# Side-Chain Replacements in a Nanobody Facing a GPW/gp25 Family Protein

The target is a GPW/gp25 family protein from Cyanophyceae, possibly one domain of it. Every conclusion about binding here, structures and outcomes alike, rests on computational prediction, not on measurement.

Target sequence: MTGRKNLVQAVLNRLHTRQGELAELGHPDYGSRLHELMGELNSDRTRRLAELYLRQCLAQESRIAEVVEVSFEPPQRDLGLQTTLAAQVILRPVDELATIVLNVTLAL

Starting nanobody, numbered sequentially from its first residue: EVQLVESGGGLVQAGGSLRLSCVASGITIRSRYMAWYRQPPGNERDWVATILDGITAYADSVKGRFTVSRDNAKNTLYLQMNSLEPEDTATYYCWDDETNIWGQGTLVTVSS

Co-folded model of the target and the binder:
Amino acid sequence: MTGRKNLVQAVLNRLHTRQGELAELGHPDYGSRLHELMGELNSDRTRRLAELYLRQCLAQESRIAEVVEVSFEPPQRDLGLQTTLAAQVILRPVDELATIVLNVTLAL
Amino acid sequence: EVQLVESGGGLVQAGGSLRLSCVASGITIRSRYMAWYRQPPGNERDWVATILDGITAYADSVKGRFTVSRDNAKNTLYLQMNSLEPEDTATYYCWDDETNIWGQGTLVTVSS
């Protein structure tokens, strides 16, 4: 039986794999483009693009019926240290069960 | 020379609809990261919607009411605005990430 733990692990694996990394294994679209944000500031532009990359990646997973919400913690205002992007993703599996909350942290 | 030209703004009653257009020249809009922003009178420019390839995202205040889309054949980005509220009154701007070019804006006024 595939449970919510399996779905969460599969989603996290997909998010943490660079899209294109598995191309030689026949899976060129698997993964995410989140790595393309490394070196960027935690700006409004970067957060908007991160949301699109998250949604693009999660759309590949057929067990997800809906990405209900993607939200971001505002950047910290401490001496210009804006090296982390912290996102909360609320998704709903296809079985109409309760939503799942994922916390995703990306080093910029 | 790259230009983005918005049109379709105007005066509309609350509850009404408008469709904004952003015609691009000097670039091909296919698959590009583009966005709509708006600037309410006396306020900062706020994000409304983004599109990258076929994936879209929306500000909470417009979710379910506004739809961004593009027509590659016409090289035009659209913003369909339904169920308009007075709080939607603003100048609306089209933006392209790669060039960092903005349009001139089109004014939308929603009256009660």

## Y33R + D97E

The Y33R + D97E mutant is likely a far looser binder than the incumbent, here the starting nanobody. In the incumbent, Y33 in CDR1 lies against the target's L49 and L52 and hydrogen-bonds to the backbone of the target's R45 and L49. D97 in CDR3 forms a salt bridge with R45. With both replacements in place, the model no longer settles on a reliable arrangement, so no new contacts can be read. R33 would bring a positive charge to a surface that already holds the target's R45 and R48, which may be part of the problem. E97 keeps the negative charge on a longer side chain, and its own share of the loss is not isolated. The starting nanobody remains the incumbent.

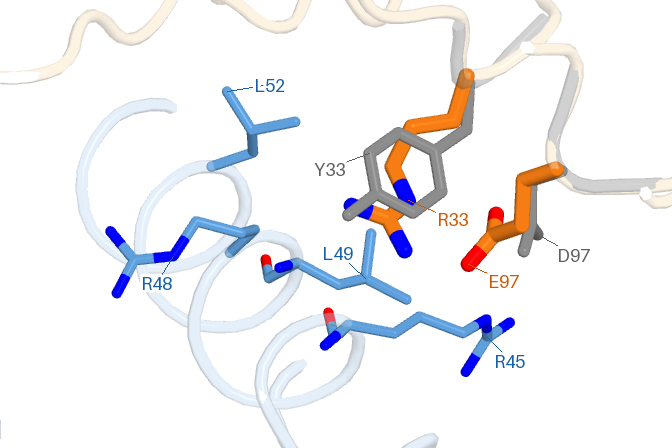
Close-up of Y33R and D97E laid onto the earlier design's pose, with the old side chains in gray, the new ones in orange and the target's R45, R48, L49 and L52 in blue. Throughout, dashed lines are the polar contacts of just the one model drawn; some don't hold up in repeat predictions, and the text doesn't count them.

## Y33H

All told, the Y33H mutant is predicted to bind the target much more weakly than the incumbent. The replacement acts alone, so the loss belongs to position 33. Tyrosine offers a large aromatic face to the target's L49 and L52, along with its hydrogen bonds to the backbone of R45 and L49. Histidine is also aromatic, but it is smaller and more polar, and the prediction gives it no dependable placement. A plausible reading is that a polar ring suits this leucine-lined spot poorly. Y33 stays.

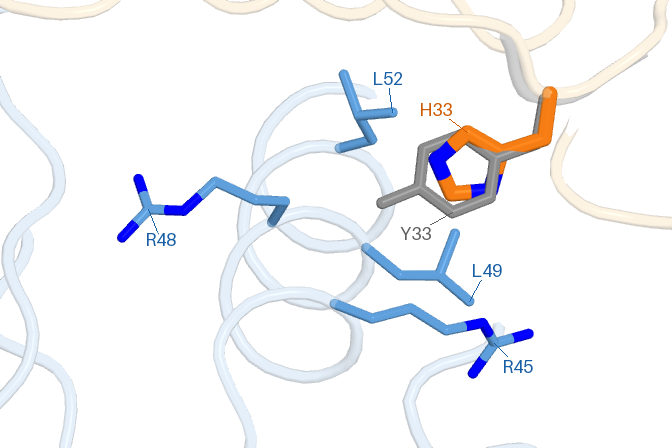
Close-up of Y33H laid onto the earlier design's pose, with the target's R45, R48, L49 and L52.

## L52M + W95R

The model's output for L52M + W95R is impaired binding to the target, a plain loss against the incumbent. The binder's L52, in CDR2, rests on the target's L52 and Y53. W95, in CDR3, makes only slight contact with the target's R45. Methionine keeps position 52 hydrophobic but makes it more flexible, whereas arginine at 95 places a positive charge near R45. That like charge may contribute, but the two replacements come together and no trustworthy interface emerges to separate them. The incumbent is unchanged.

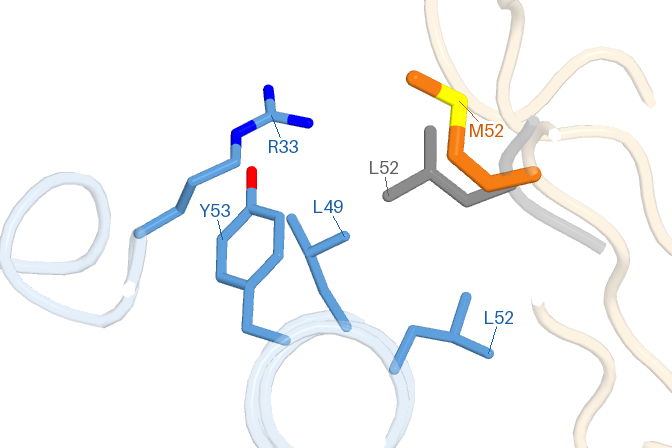
Close-up of L52M laid onto the earlier design's pose, with the target's R33, L49, L52 and Y53.

## I51L + I55W

If I51L + I55W is introduced, the expected verdict for binding is a large impairment. Both positions are in CDR2. I51 only grazes the target's L52, while I55 sits against the target's L52 and Q56. Leucine at 51 is a near-equivalent hydrophobic residue. Tryptophan at 55 is much bulkier than isoleucine and may be too large for the space available, though the missing interface leaves this an inference. The pair cannot be split, and neither replacement is carried forward.

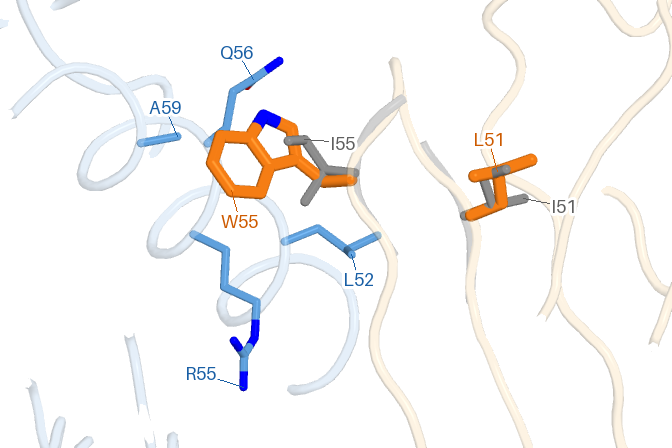
Close-up of I55W and I51L laid onto the earlier design's pose, with the target's L52, R55, Q56 and A59.

## I51A + L52V

Within the binder, I51A + L52V is predicted to decrease affinity for the target sharply. Both replacements shorten hydrophobic side chains in CDR2. In the incumbent, I51 touches the target's L52 lightly, and the binder's L52 covers the target's L52 and Y53. Alanine and valine offer less nonpolar surface, so lost hydrophobic cover is a reasonable explanation. Which of the two matters more is unknown, since the mutant yields no well-defined interface. The incumbent keeps I51 and L52.

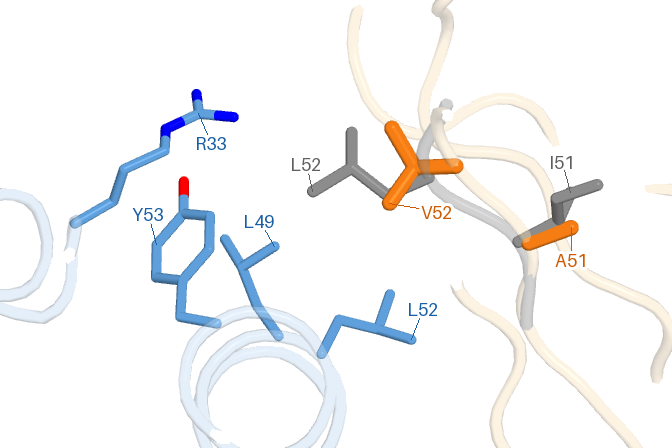
Close-up of L52V and I51A laid onto the earlier design's pose, with the target's R33, L49, L52 and Y53.

## Y33F

If the binder is given Y33F, it will likely bind the target far better than the incumbent does. The replacement removes the tyrosine hydroxyl and, with it, the hydrogen bonds to the backbone of the target's R45 and L49. The aromatic ring stays against the target's L49 and L52 and now also contacts R48. The likely reason is that this spot rewards a nonpolar aromatic surface more than it rewards those hydrogen bonds, which also fits the poor showing of arginine and histidine here. Y33F is carried forward, and the mutant becomes the new incumbent.

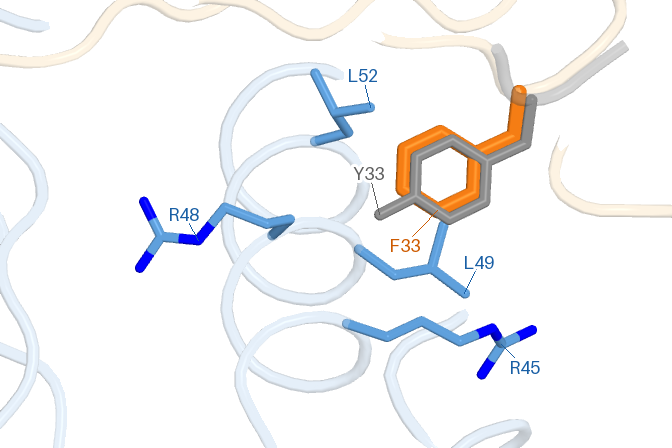
Close-up of Y33F with the target's R45, R48, L49 and L52.

## I51L + W95Y

The I51L + W95Y mutant, built on the F33 incumbent, is likely a far looser binder than that incumbent. Neither original side chain does much at the interface: I51 brushes the target's L52, and W95 brushes R45. Both replacements are also mild, one hydrophobic residue for another and one aromatic for another. The contacts therefore do not explain so large a loss, and the prediction offers no firm interface that might. The incumbent retains I51 and W95.

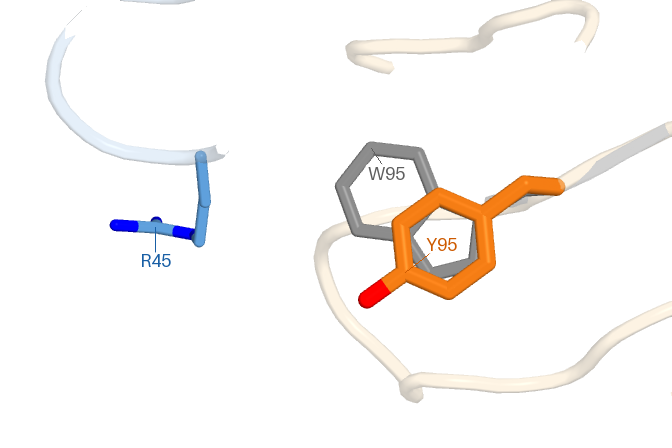
Close-up of W95Y laid onto the earlier design's pose, with the target's R45.

## F33N + T50A

All told, the F33N + T50A mutant is predicted to bind the target much more weakly. F33 covers the target's R48, L49 and L52, and T50 in CDR2 lies against R48 and L52. Asparagine is small and polar, so it cannot replace the aromatic surface of phenylalanine, and this probably accounts for some of the damage. Alanine at 50 trims a second contact at the same time, and its effect cannot be told apart. F33 and T50 both remain.

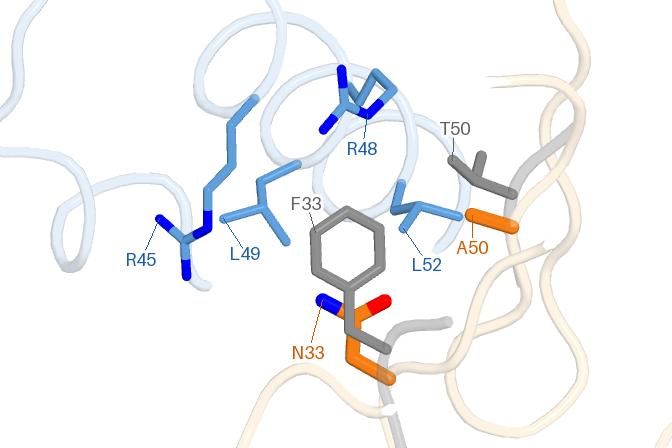
Close-up of F33N and T50A with the target's R45, R48, L49 and L52.

## T50W + D97F

The model's output for T50W + D97F is severely impaired binding compared with the incumbent. T50 is a small residue resting on the target's R48 and L52, and D97 pairs with R45 through a salt bridge. Phenylalanine at 97 has no charge and cannot keep that salt bridge, a likely cost. Tryptophan at 50 adds considerable bulk at a position held by a small side chain. The mutant's interface is too uncertain to apportion blame, and the incumbent stands.

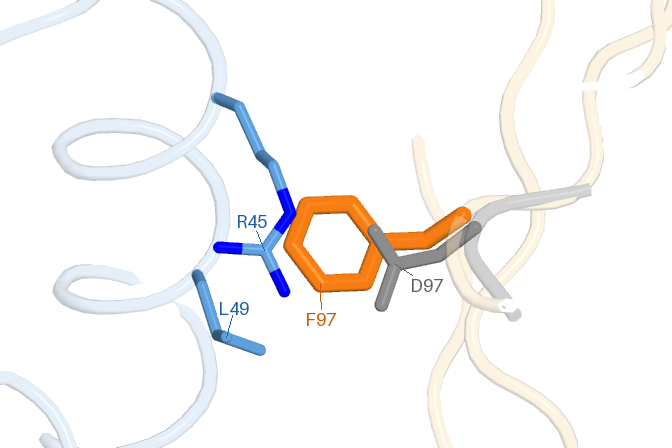
Close-up of D97F laid onto the earlier design's pose, with the target's R45 and L49.

## L52V + T56V

If L52V + T56V is introduced, the expected verdict is again a large impairment. The binder's L52 covers the target's L52 and Y53, while T56, also in CDR2, makes only marginal contact with L52 and R55. Valine at 52 is shorter than leucine and would probably cover less of the target's nonpolar surface. Valine at 56 is close to threonine in size but lacks its hydroxyl. The two effects remain entangled, and the incumbent is kept.

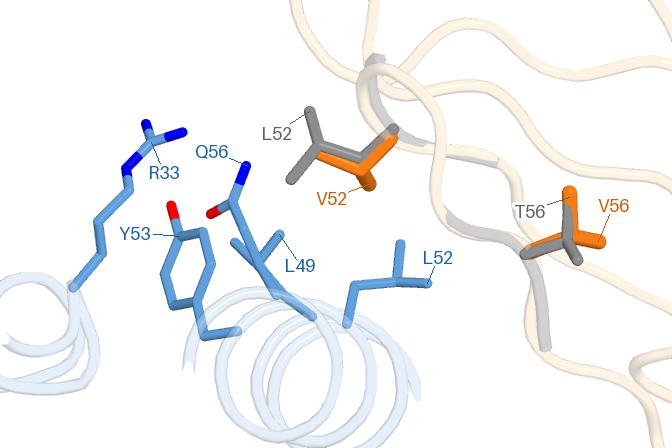
Close-up of L52V and T56V laid onto the earlier design's pose, with the target's R33, L49, L52, Y53 and Q56.

## T50F + A57N

Within the binder, T50F + A57N is predicted to lower affinity for the target by a wide margin. T50 contacts the target's R48 and L52, and A57, near the end of CDR2, lies against E51. Both replacements enlarge side chains that are small in the incumbent, so crowding is a fair inference. The prediction does not place either new residue reliably, and it cannot show whether one or both are at fault. T50 and A57 stay.

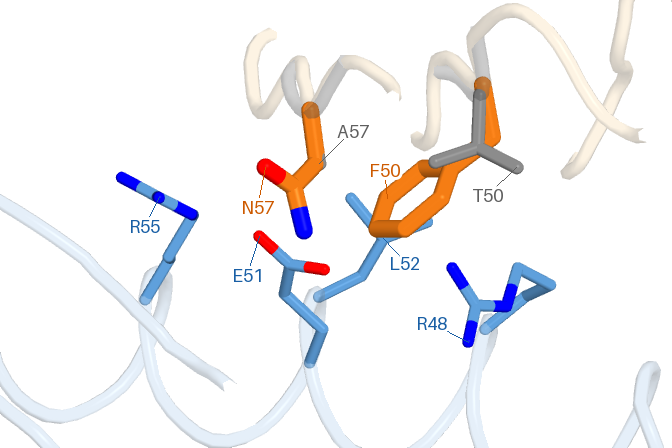
Close-up of T50F and A57N laid onto the earlier design's pose, with the target's R48, E51, L52 and R55.

## I55E + W95Q

If the binder is given I55E + W95Q, it will likely bind the target far worse. In the incumbent, I55 now contacts the target's L52, R55 and Q56, and W95 still does little more than graze R45. Glutamate could in principle attract R55, but it would also put a charge beside L52, where isoleucine supplies nonpolar surface. Loss of that surface is the more plausible concern. The W95Q replacement comes along with it, so the evidence on position 55 is not clean. The incumbent is unchanged.

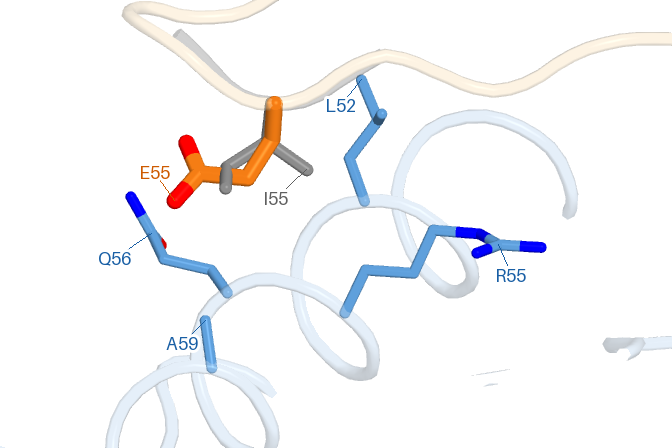
Close-up of I55E laid onto the earlier design's pose, with the target's L52, R55, Q56 and A59.

## I51L + T56D

The I51L + T56D mutant is likely a looser binder than the incumbent, a plain loss. This time the model shows the nanobody docked differently on the target. L51 keeps no lasting contact with the target, and D56 now lies against the target's N103, with hydrogen bonds to it that include one between the two backbones. In the incumbent, T56 instead sits at the margin of L52 and R55. The new contacts evidently do not make up for the original interface, but they do not reveal which replacement prompts the shift. Neither is retained.

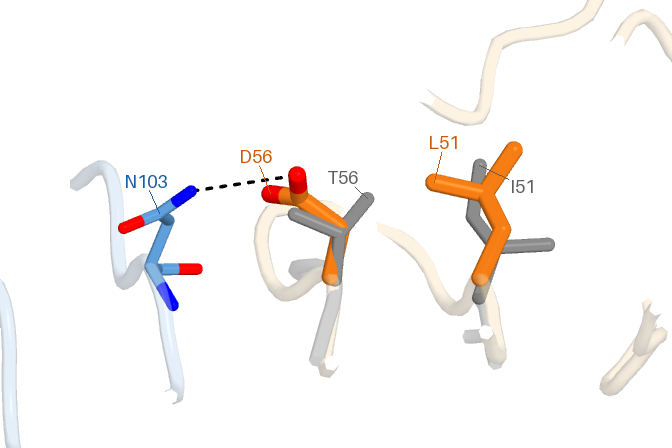
Close-up of T56D and I51L, with the old binder laid onto the new pose and the target's N103 shown.

## L52Y + I55L

All told, the L52Y + I55L mutant is predicted to bind the target much more weakly than the incumbent. The binder's L52 rests on the target's L52 and Y53, and I55 on L52, R55 and Q56. Tyrosine is larger and more polar than leucine, which may disturb a compact hydrophobic contact. I55L keeps both size and character nearly constant, yet it cannot be cleared, because it is not tested alone. No dependable interface is predicted, and L52 and I55 remain.

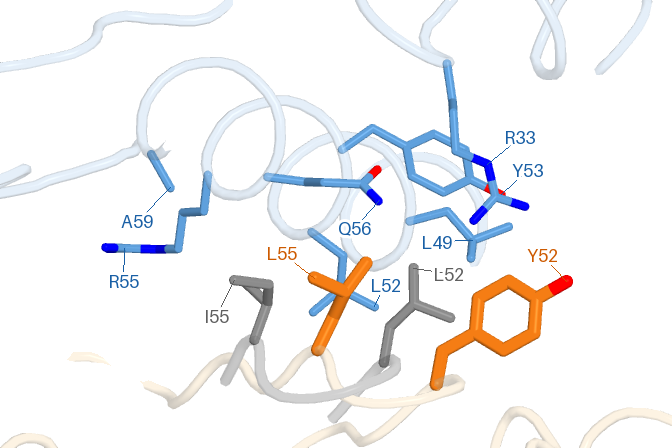
Close-up of L52Y and I55L with the target's R33, L49, L52, Y53, R55, Q56 and A59.

## L52I + I55R

The model's output for L52I + I55R is strongly impaired binding. L52I merely rearranges a hydrophobic side chain of the same size. I55R is the more drastic replacement: it swaps a nonpolar residue for a positive charge at a position that contacts the target's R55. Repulsion between like charges is a reasonable suspicion, although the pair does not isolate it and the resulting interface is unclear. The incumbent holds.

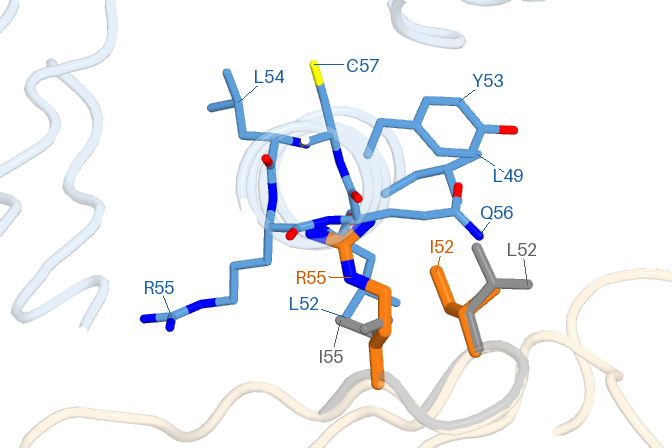
Close-up of L52I and I55R laid onto the earlier design's pose, with the target's L49, L52, Y53, L54, R55, Q56 and C57.

## L52I

If L52I is introduced alone, the expected verdict is still a large impairment against the incumbent. Leucine and isoleucine have the same size and the same nonpolar character, so neither charge nor polarity can explain the result. The binder's L52 covers the target's L52 and Y53, whereas the position of I52 is not predicted with any assurance. In this background, at least, the exact shape of the side chain appears to matter. L52 is kept.

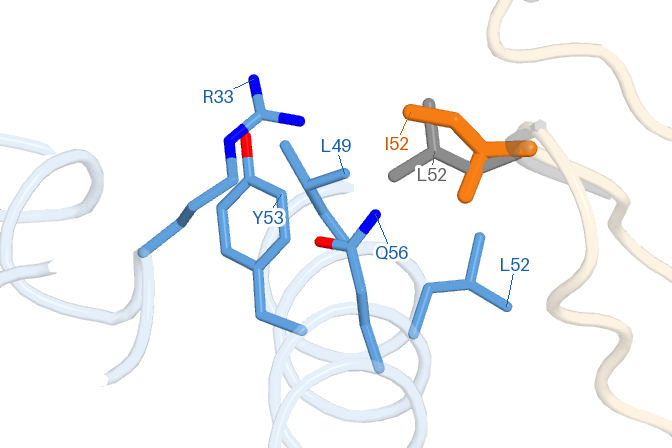
Close-up of L52I laid onto the earlier design's pose, with the target's R33, L49, L52, Y53 and Q56.

## T50S + D53E

Within the binder, T50S + D53E is predicted to increase affinity for the target, a plain gain over the incumbent. S50 still contacts the target's L52 but gives up the contact that T50 has with R48. At position 53, also in CDR2, aspartate hydrogen-bonds to the target's Q56. Glutamate keeps that bond and adds a salt bridge with the target's R33. The longer acidic side chain may therefore help, but the replacements arrive together and neither can claim the gain alone. Both are carried forward, and the mutant with F33, S50 and E53 is the new incumbent.

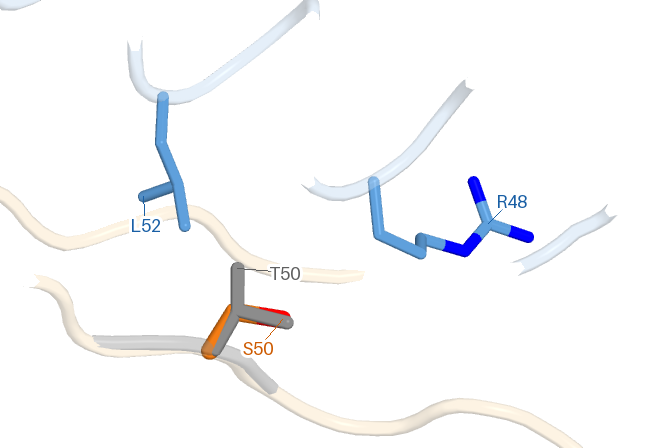
Close-up of T50S with the target's R48 and L52.

## L52I in the S50/E53 background

If the new incumbent is given L52I, it will likely bind the target no differently. I52 still rests on the target's L52 but loses the contact with Y53. The same replacement is predicted to be very damaging before S50 and E53 are present, so its effect depends on the surrounding sequence. The contacts do not show why the altered background tolerates it. With no predicted advantage, L52I is not adopted, and the incumbent keeps leucine.

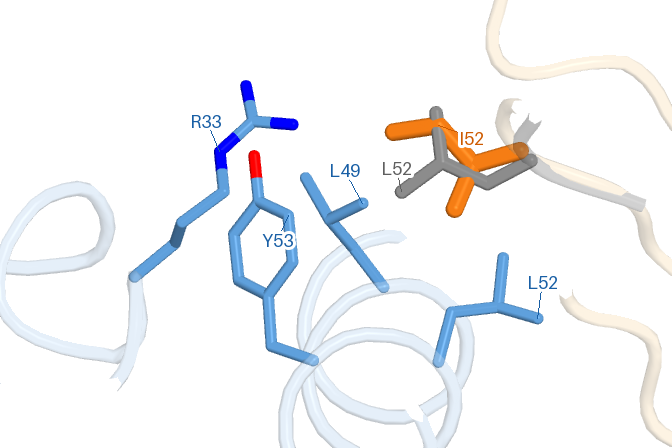
Close-up of L52I with the target's R33, L49, L52 and Y53.

## A57D

The A57D mutant is likely a far looser binder than the incumbent. A57 makes a small, uncharged contact with the target's E51. D57 still touches E51, now with like charges close together, and also gains a salt bridge with R55. Elsewhere, the hydrogen bond from the binder's Y37 to the target's D44 disappears, as does the contact between S50 and the target's L52. Repulsion from E51 probably outweighs the attraction to R55. A57 stays, and the incumbent is unchanged.

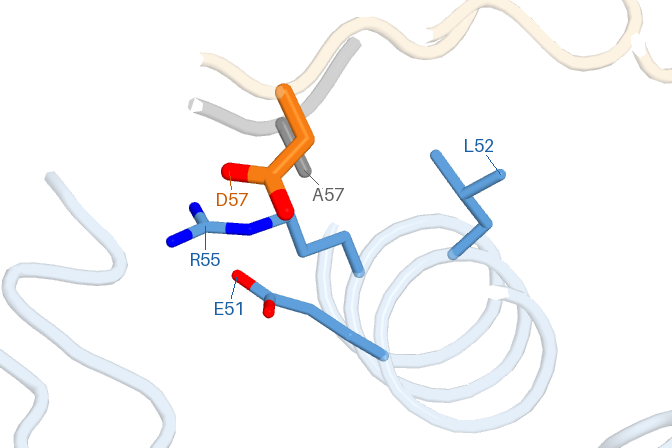
Close-up of A57D with the target's E51, L52 and R55.

## Overall best design

The best design overall is the mutant carrying Y33F, T50S and D53E, predicted to bind far better than the starting nanobody.

Final nanobody sequence: EVQLVESGGGLVQAGGSLRLSCVASGITIRSRFMAWYRQPPGNERDWVASILEGITAYADSVKGRFTVSRDNAKNTLYLQMNSLEPEDTATYYCWDDETNIWGQGTLVTVSS

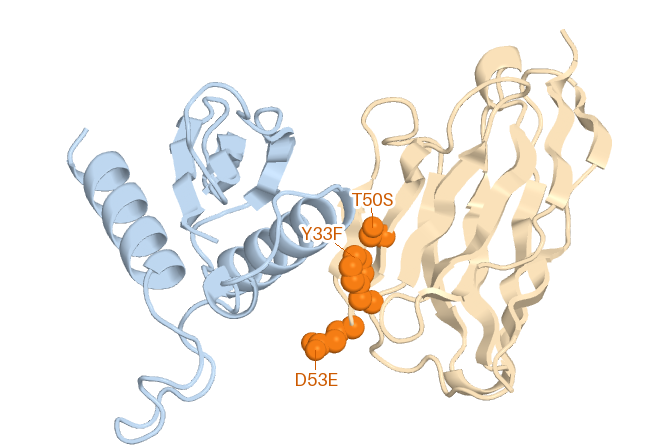
The whole final complex, with the target in pale blue, the binder in pale orange and the side chains that differ from the start shown as orange spheres.

## What this target wants from a binder

The predictions favor a nonpolar core centered on the target's L49 and L52, framed by charged contacts. Position 33 carries the clearest lesson: a nonpolar aromatic side chain is preferred. Phenylalanine is predicted to outperform tyrosine, histidine alone fares badly, and arginine and asparagine fail in combination with other replacements.

In CDR2, position 52 needs a hydrophobic side chain. Leucine is the safest choice, since isoleucine is tolerated only in the S50/E53 background, and valine, methionine and tyrosine appear only in losing pairs. Isoleucine is also the side chain to keep at 55. Bulky, charged and even leucine replacements there all accompany losses, though never alone. Position 50 seems best kept small: serine belongs to a winning pair, whereas tryptophan and phenylalanine belong to losing ones. Alanine loses too, but alongside F33N, so small size by itself is no guarantee.

Charge should be matched to the target's neighboring residues. An acid at 97 can pair with R45, with aspartate the safer choice because glutamate is tried only beside Y33R. Glutamate at 53 can reach R33 while keeping its hydrogen bond to Q56, although its benefit is not separated from that of S50. Position 57 faces E51 and favors a small, neutral residue; aspartate alone is predicted to be harmful there, and asparagine loses in a pair.

Positions 51, 56 and 95 touch the target only lightly, yet every mutant that alters them is predicted to do worse. Because each of those replacements is paired with another, the cautious course is to leave these positions alone until single replacements clarify their roles. Above all, the predictions advise against placing polar or charged groups over the leucine core, and against setting positive charge beside the target's arginines or negative charge beside E51.